Engineer: How does a nanobody grip a surface where exposed aromatic and aliphatic side chains lie among charged ones? That is the problem on this CSD domain-containing protein from Chondromyces.

The target sequence is: MATGTVFYFSKDKGMGVIKQDGDDAQVRVLAADIEEPETKHLITGQKVEFEVSAGAEALRALNVRVV

The starting nanobody is: QVQLQESGGGLVQAGGSLRLSCAASGSGVIIIRWGWYRQAPGKEREFVAGIFYNGITKYADSVKGRFTISRDNAKNTVYLQMNSLKPEDTAVYYCAVETINIDGSDSDFLFISKYWGQGTQVTVSS

The two are predicted to dock like this:
């Protein structure tokens, strides 16, 4: 379980970037992996909890929840 | 592509105040967050305060209630008002900006680039 801050999210592309707490790693987030019941997008500045997965090209955030 | 110039550092007595400034210049980027960091001798650089383009601010616990980050969009400048200063606030303070490039590299992912100023010394005497 990791934590971070949403830096940018594009509703049009359904993707964004989270900066992980601690090491400042950039972690990709996709709309499909957002665990919010009504909203499949994020807002810059939101704190989030997530699981980090090593994707093919970059780190991916799974089970993303706004905290 | 972004150049940062800090100013406003100096020597101040404990309990005093300072205002740091950071002027940003350059083109071709969208700035997502302005931030202040600091590094005391023998310690790691640490986050102090940040402000996102939508106005949301964040502060390190050690400075909450004493420091305020703000910006002036017309001057492309961010400020750090530091009140009730303590000797443990002594450090080199760095301005940083985090930018994003959304230039149409379609399958590429969004990237955050970070640019740093040269730093300004703040010394708080007891």
């Amino acid at each position: 379980m990791a934590t971070g801050t949403v830096f940018y999210f594009s509703k049009d592309k359904g993707m964004g970037v989270i900066k992980q707490d601690g090491d400042d790693a950039q972690v990709r987030v996709l709309a499909a992996d957002i665990e919010e019941p009504e909203t499949k997008h994020l807002i810059t500045g939101q704190k989030v909890e997530f699981e980090v997965s090593a994707g093919a090209e970059a780190l991916r955030a799974l089970n993303v929840r706004v905290v | 592509q972004v150049q940062l110039q800090e100013s406003g550092g100096g020597l101040v007595q404990a309990g005093g105040s300072l205002r740091l400034s950071c002027a940003a210049s350059g083109s071709g980027v969208i700035i997502i967050r302005w931030g202040w960091y600091r590094q005391a001798p023998g310690k790691e650089r640490e986050f102090v305060a940040g402000i996102f383009y939508n106005g949301i601010t964040k502060y390190a616990d050690s400075v909450k209630g004493r420091f305020t980050i703000s910006r002036d969009n017309a001057k492309n400048t961010v400020y750090l008002q530091m009140n009730s200063l303590k000797p443990e606030d002594t450090a080199v303070y760095y301005c940083a900006v985090e930018t994003i490039n959304i230039d149409g590299s379609d399958s590429d992912f969004l990237f955050i680039s970070k640019y740093w100023g040269q730093g300004t010394q703040v010394t708080v005497s007891s």

Analyst: It has to cover the greasy groups while accommodating the charges. The structures and binding changes here are computed predictions, not laboratory measurements. Numbering runs sequentially along each chain, not by an antibody scheme. Every substitution is in the binder, and each variant is compared with its parent, the best design so far.

Engineer: What does F109P+I112L do in CDR3?

Analyst: It gives a poorer predicted binder. In the parent, F109 rests against target R28, and I112 against target F7, V17, K19 and Q26. The variant cannot be placed reliably. Proline may restrict the loop, or leucine may fit less well.

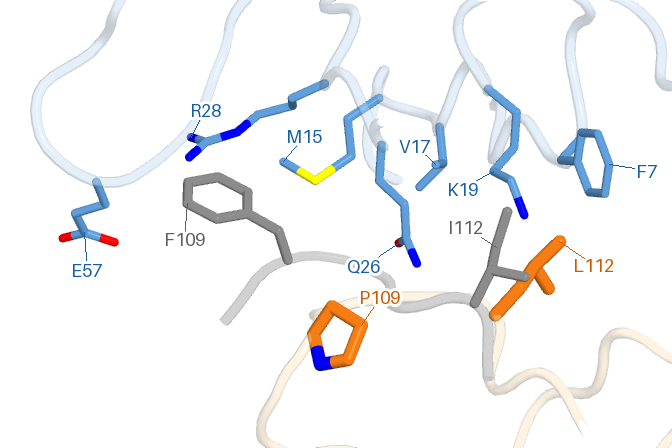
F109P+I112L overlaid on the parent's pose, with old side chains gray, new ones orange and target residues, including F7, V17 and R28, blue. Throughout, dashed lines are the polar contacts of just the one model drawn; the description keeps to bonds found in a majority of the models.

Engineer: And F52Y+E98D+I112L?

Analyst: Also a poorer predicted binder, with no dependable pose. The parent's F52, in CDR2, covers target T5, F7, T44 and G45, while E98 in CDR3 pairs with target K19. A shorter acid might not reach, although I112L is common to both rounds.

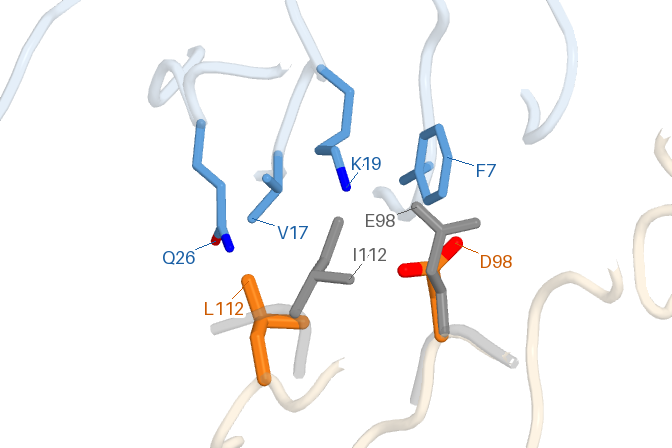
E98D+I112L overlaid on the parent's pose beside target F7, V17, K19 and Q26.

Engineer: What about I32V+I102Y+F109Y?

Analyst: A comparable predicted binder, so the parent stays. V32 in CDR1 still meets target F7 and Y8, Y102 reaches target K13, and Y109 touches target E57 as well as R28. Binder F52 loses target T5 and G45, perhaps offsetting those gains.

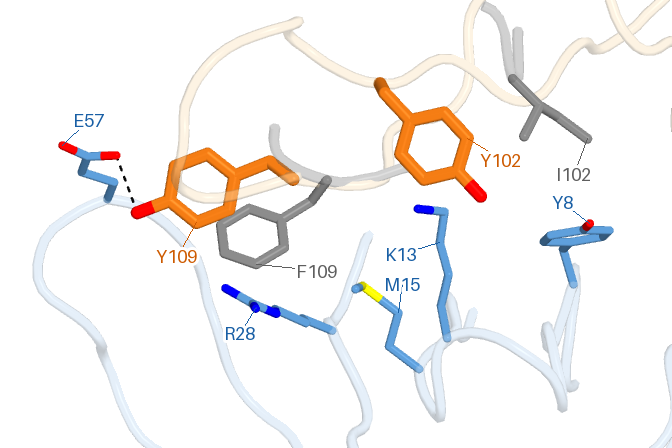
I102Y+F109Y near target Y8, K13, R28 and E57.

Engineer: And I102D+F109D?

Analyst: This is a far better predicted binder and becomes the parent. Where I102 has no steady partner, D102 lies against target Y8 and K13, hydrogen-bonding to the first and forming a salt bridge with the second. D109 only grazes target R28. Binder S105 and S107 also gain backbone hydrogen bonds to target K13, and binder D108 meets target M15. Acids plausibly suit this basic region, though the two substitutions share the credit.

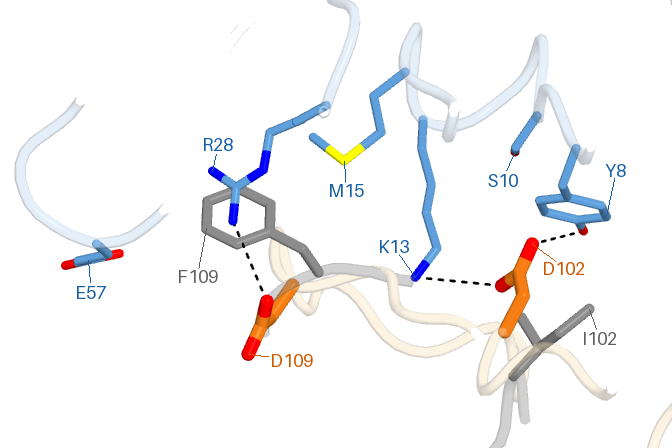
I102D+F109D near target Y8, K13, M15 and R28.

Engineer: How does Y53H+S105D fare?

Analyst: It is a far poorer predicted binder. H53 in CDR2 still touches target T44 but lacks tyrosine's hydrogen bond, possibly because it is shorter. D105 loses serine's backbone bond to target K13, and binder D108 leaves target M15. Either substitution could be responsible.

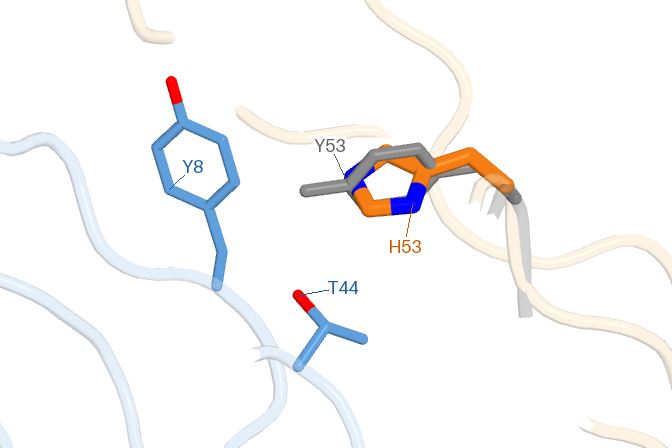
Y53H with target Y8 and T44.

Engineer: What happens with I30L+I32V+G104V?

Analyst: The result is a far poorer predicted binder, without a reliable pose. Neither I30 nor G104 steadily touches the target in the parent, and V32 keeps isoleucine's contacts in an earlier round. The contacts leave this unexplained.

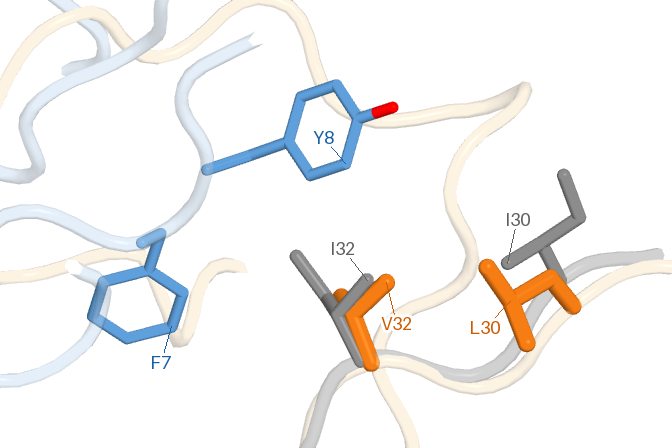
I30L+I32V overlaid on the parent's pose beside target F7 and Y8.

Engineer: And D108E+I112Y?

Analyst: Again a far poorer predicted binder. Y112 gains a hydrogen bond to target K19 but gives up target V17 and the backbone bond to Q26. E108 only brushes target K13 and M15, and binder S105 loses its bond to K13. The ring may be too bulky for isoleucine's place, and a new salt bridge from binder R33 to target D24 does not compensate.

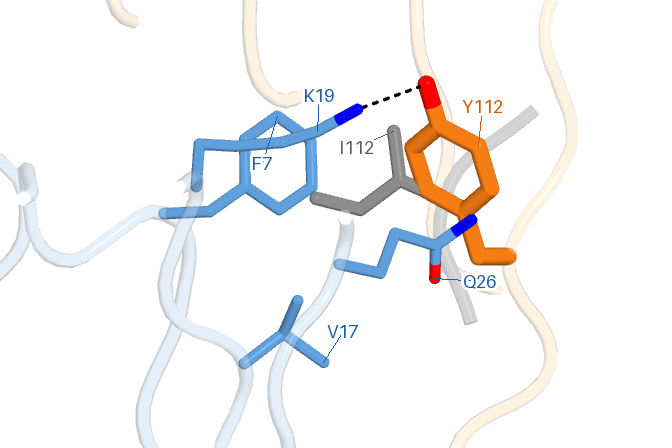
I112Y among target F7, V17, K19 and Q26.

Engineer: What of I32V+I100V+S105D?

Analyst: It is a similar predicted binder and is not kept. Both valines retain their aromatic partners, target F7 and Y8 for V32 and Y8 for V100. D105 hardly reaches target K13, and binder D108 leaves target M15. Tolerance of S105D here suggests that Y53H is the costlier half of the earlier pair.

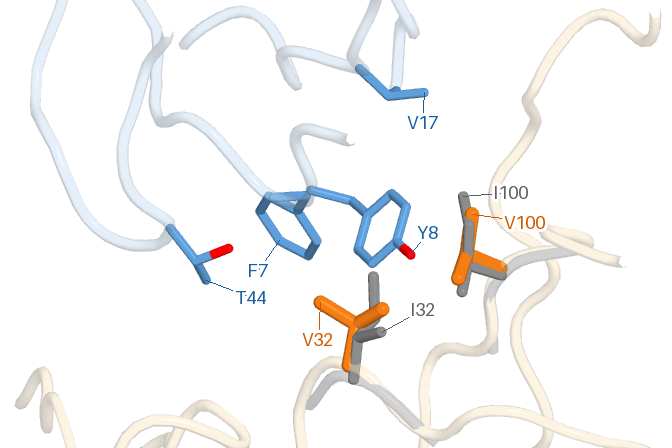
I32V+I100V near target F7, Y8 and V17.

Engineer: And I100V+D109N?

Analyst: That makes a poorer predicted binder. V100 still meets target Y8, while N109 loses aspartate's faint contact with target R28. Since I100V is tolerated in the previous round, the negative charge at 109 may matter even without a salt bridge.

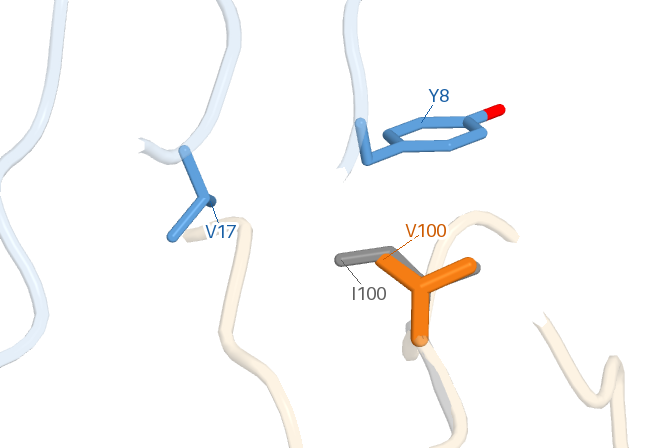
I100V beside target Y8 and V17.

Engineer: How about I32V+I100N+D102N?

Analyst: A far poorer predicted binder, whose placement is uncertain. N100 puts a polar amide where isoleucine covers target Y8, and N102 removes the charge that pairs with target K13. Either loss could plausibly unsettle CDR3.

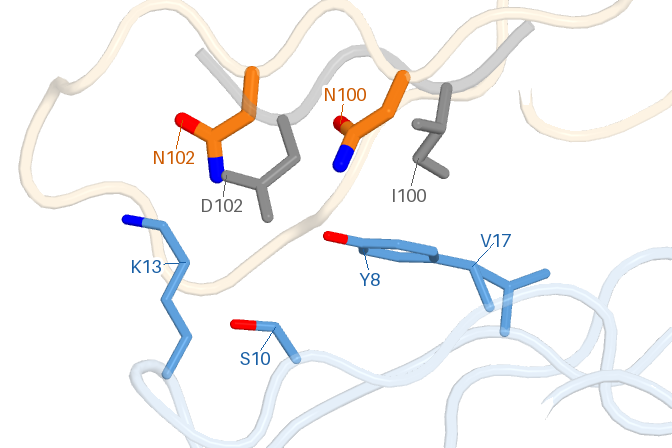
I100N+D102N near target Y8, K13 and V17.

Engineer: What does G104V+S105D+S107A do?

Analyst: It yields a better predicted binder, the new parent. V104 makes a backbone hydrogen bond to target K13 that glycine lacks. D105 takes over the salt bridge to that lysine from binder D102, which now holds it by a backbone bond. A107 exchanges serine's bond to K13 for packing against target M15 and R28. Binder D108 moves from target M15 to A58 and pairs with target R60. The loop seems to rearrange as a unit, which may explain why G104V and S105D fare differently in other combinations.

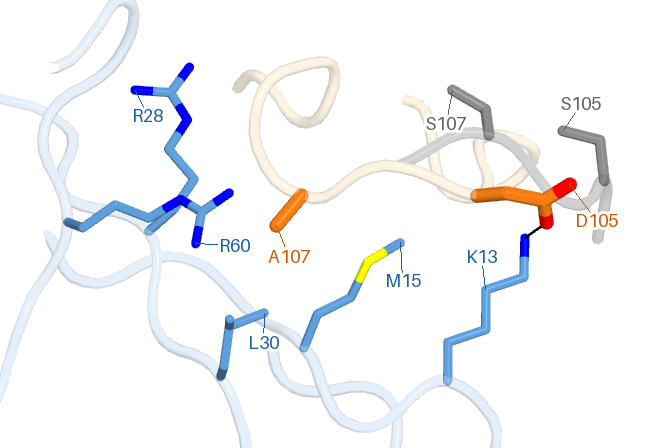
S105D+S107A near target K13, M15, R28 and R60, with the old binder overlaid on the new pose.

Engineer: And K58N+I100L+D105Q?

Analyst: This is a poorer predicted binder. N58 in CDR2 loses lysine's hydrogen bond to the backbone of target G45, and neutral Q105 cannot form the salt bridge with target K13. L100 still covers target Y8, so the lost polar links are the likelier cause.

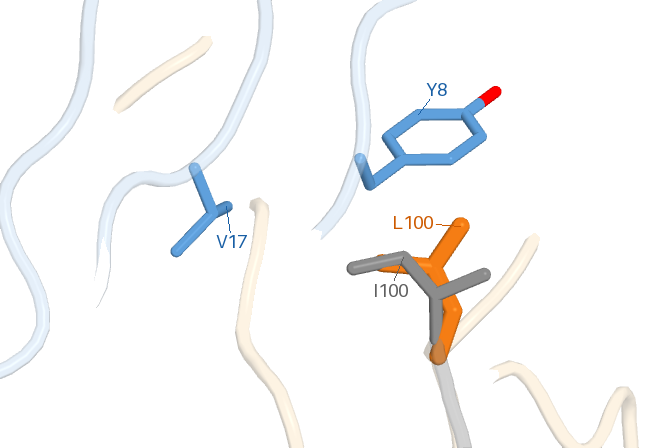
I100L beside target Y8 and V17.

Engineer: What about K58E+A107F+D108E?

Analyst: Another poorer predicted binder. E58 trades the bond to target G45 for a salt bridge with target K47, and F107 extends onto target L30 and R60. But E108 loses target A58 and R60 and approaches the like charge of target E57, while binder D105 loses its salt bridge. Those costs apparently outweigh the added packing.

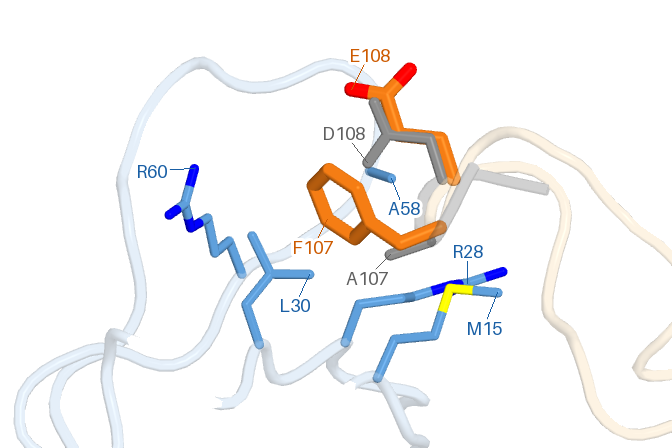
A107F+D108E near target M15, R28, L30, A58 and R60.

Engineer: And F52Y+D103W+F111Y?

Analyst: It is a far poorer predicted binder, with no trustworthy pose. The parent's D103 and F111 only skim the target, whereas F52 sits against target F7, T44 and G45. Both variants carrying F52Y lose ground, hinting that the hydroxyl fits badly, but neither isolates it.

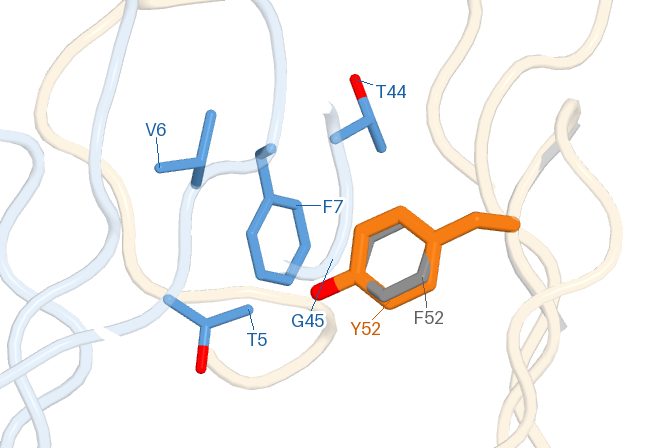
F52Y overlaid on the parent's pose beside target F7, T44 and G45.

Engineer: How does F52I+K58Y+F111W compare?

Analyst: It too is a far poorer predicted binder. I52 keeps only target T44, Y58 loses the bond to target G45, and binder N54 loses its bond to the backbone of target T44. W111 gains packing against target R28, seemingly too little to make up for a loosened CDR2.

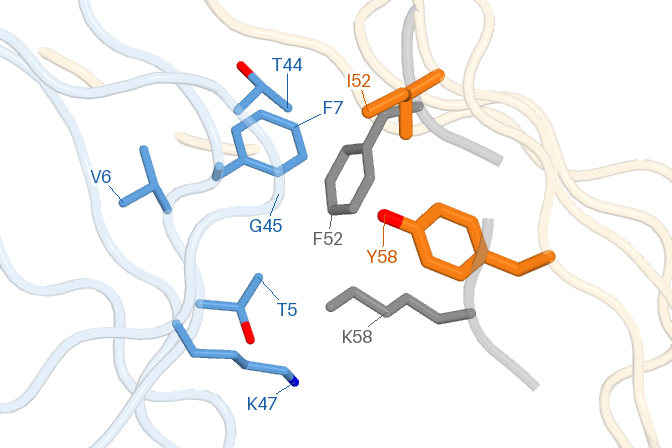
F52I+K58Y near target F7, T44, G45 and K47.

Engineer: What about D108A+L110I+F111M?

Analyst: That gives a far poorer predicted binder. I110 keeps leucine's contacts, including target M15, G16 and V17, and M111 stays peripheral, but A108 cannot pair with target R60. Binder R33 and F52 also leave target F7, and binder K58 releases target G45, so the cost may extend beyond the missing charge.

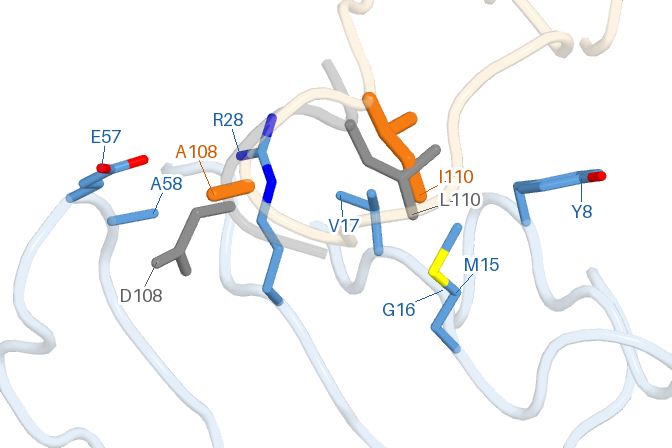
D108A+L110I near target M15, G16, V17, R28 and A58.

Engineer: And D102E+D106V+L110D?

Analyst: A far poorer predicted binder, which cannot be positioned with confidence. L110D puts a charge where leucine covers target M15, G16 and V17, probably at a cost in lost hydration. Lengthening D102 could also disturb its bond to target Y8, and D106V removes an acid near target R60.

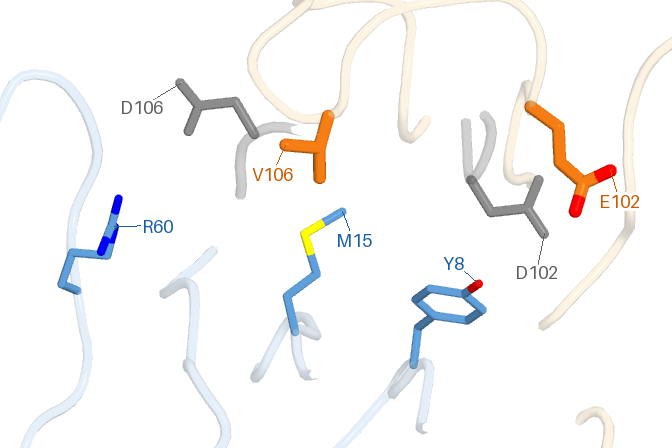
D102E+D106V overlaid on the parent's pose beside target Y8, M15 and R60.

Engineer: What does V104P+F111Y+I112M do?

Analyst: It produces a far poorer predicted binder. P104 keeps the backbone bond to target K13 and Y111 stays marginal, but M112 loses target V17. Binder R33 and F52 again leave target F7, and binder K58 loses target G45. This suggests a shifted interface, with no single substitution clearly responsible.

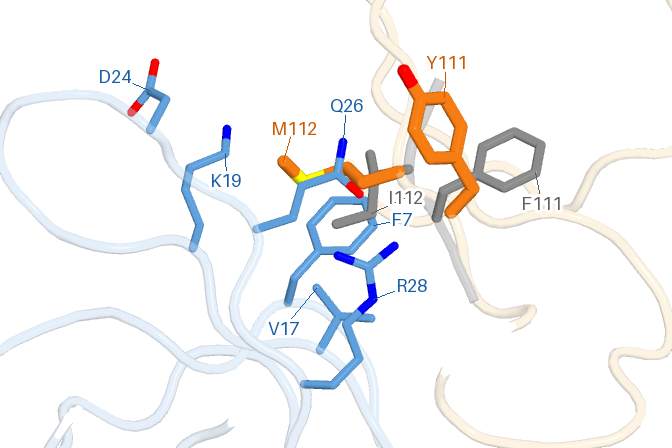
F111Y+I112M near target F7, V17, K19, Q26 and R28.

Engineer: Which design is best overall?

Analyst: The one carrying I102D+F109D and G104V+S105D+S107A. It is a far better predicted binder than the start, with a confidently modelled interface.

Its sequence is: QVQLQESGGGLVQAGGSLRLSCAASGSGVIIIRWGWYRQAPGKEREFVAGIFYNGITKYADSVKGRFTISRDNAKNTVYLQMNSLKPEDTAVYYCAVETINDDVDDADDLFISKYWGQGTQVTVSS

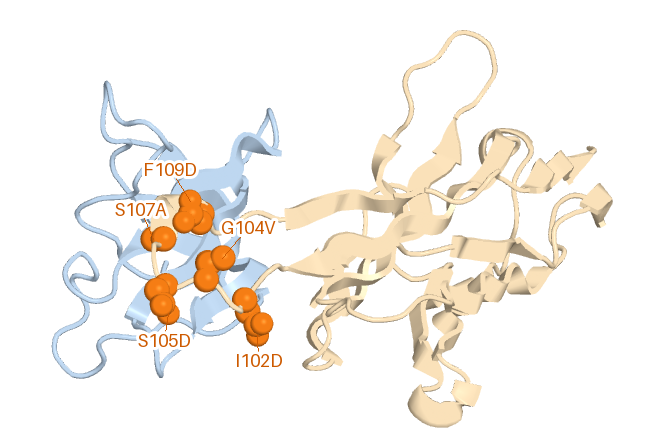
The final complex, with the target pale blue, the binder pale orange and side chains that differ from the start as orange spheres.

Engineer: So what does this target want from a binder?

Analyst: The predictions favor a hydrophobic core beside an acidic CDR3 segment, though each positional preference is inferred from combined substitutions. Binder I32, F52, I100, L110 and I112 cover the patch around target F7, Y8, M15 and V17. Valine can be tolerated at 32 and 100, while phenylalanine at 52 and isoleucine at 112 look worth preserving. Binder Y53, N54 and K58 supply hydrogen bonds to target T44 and G45, and binder E98 pairs with target K19.

Aspartates are favored at binder 102, 105, 108 and 109, near target K13, R28 and R60, together with V104 and a small A107 in the loop. The predictions argue against neutralizing or lengthening those acids, putting polar groups at 100 or 110, and adding bulk at the expense of existing hydrogen bonds and salt bridges.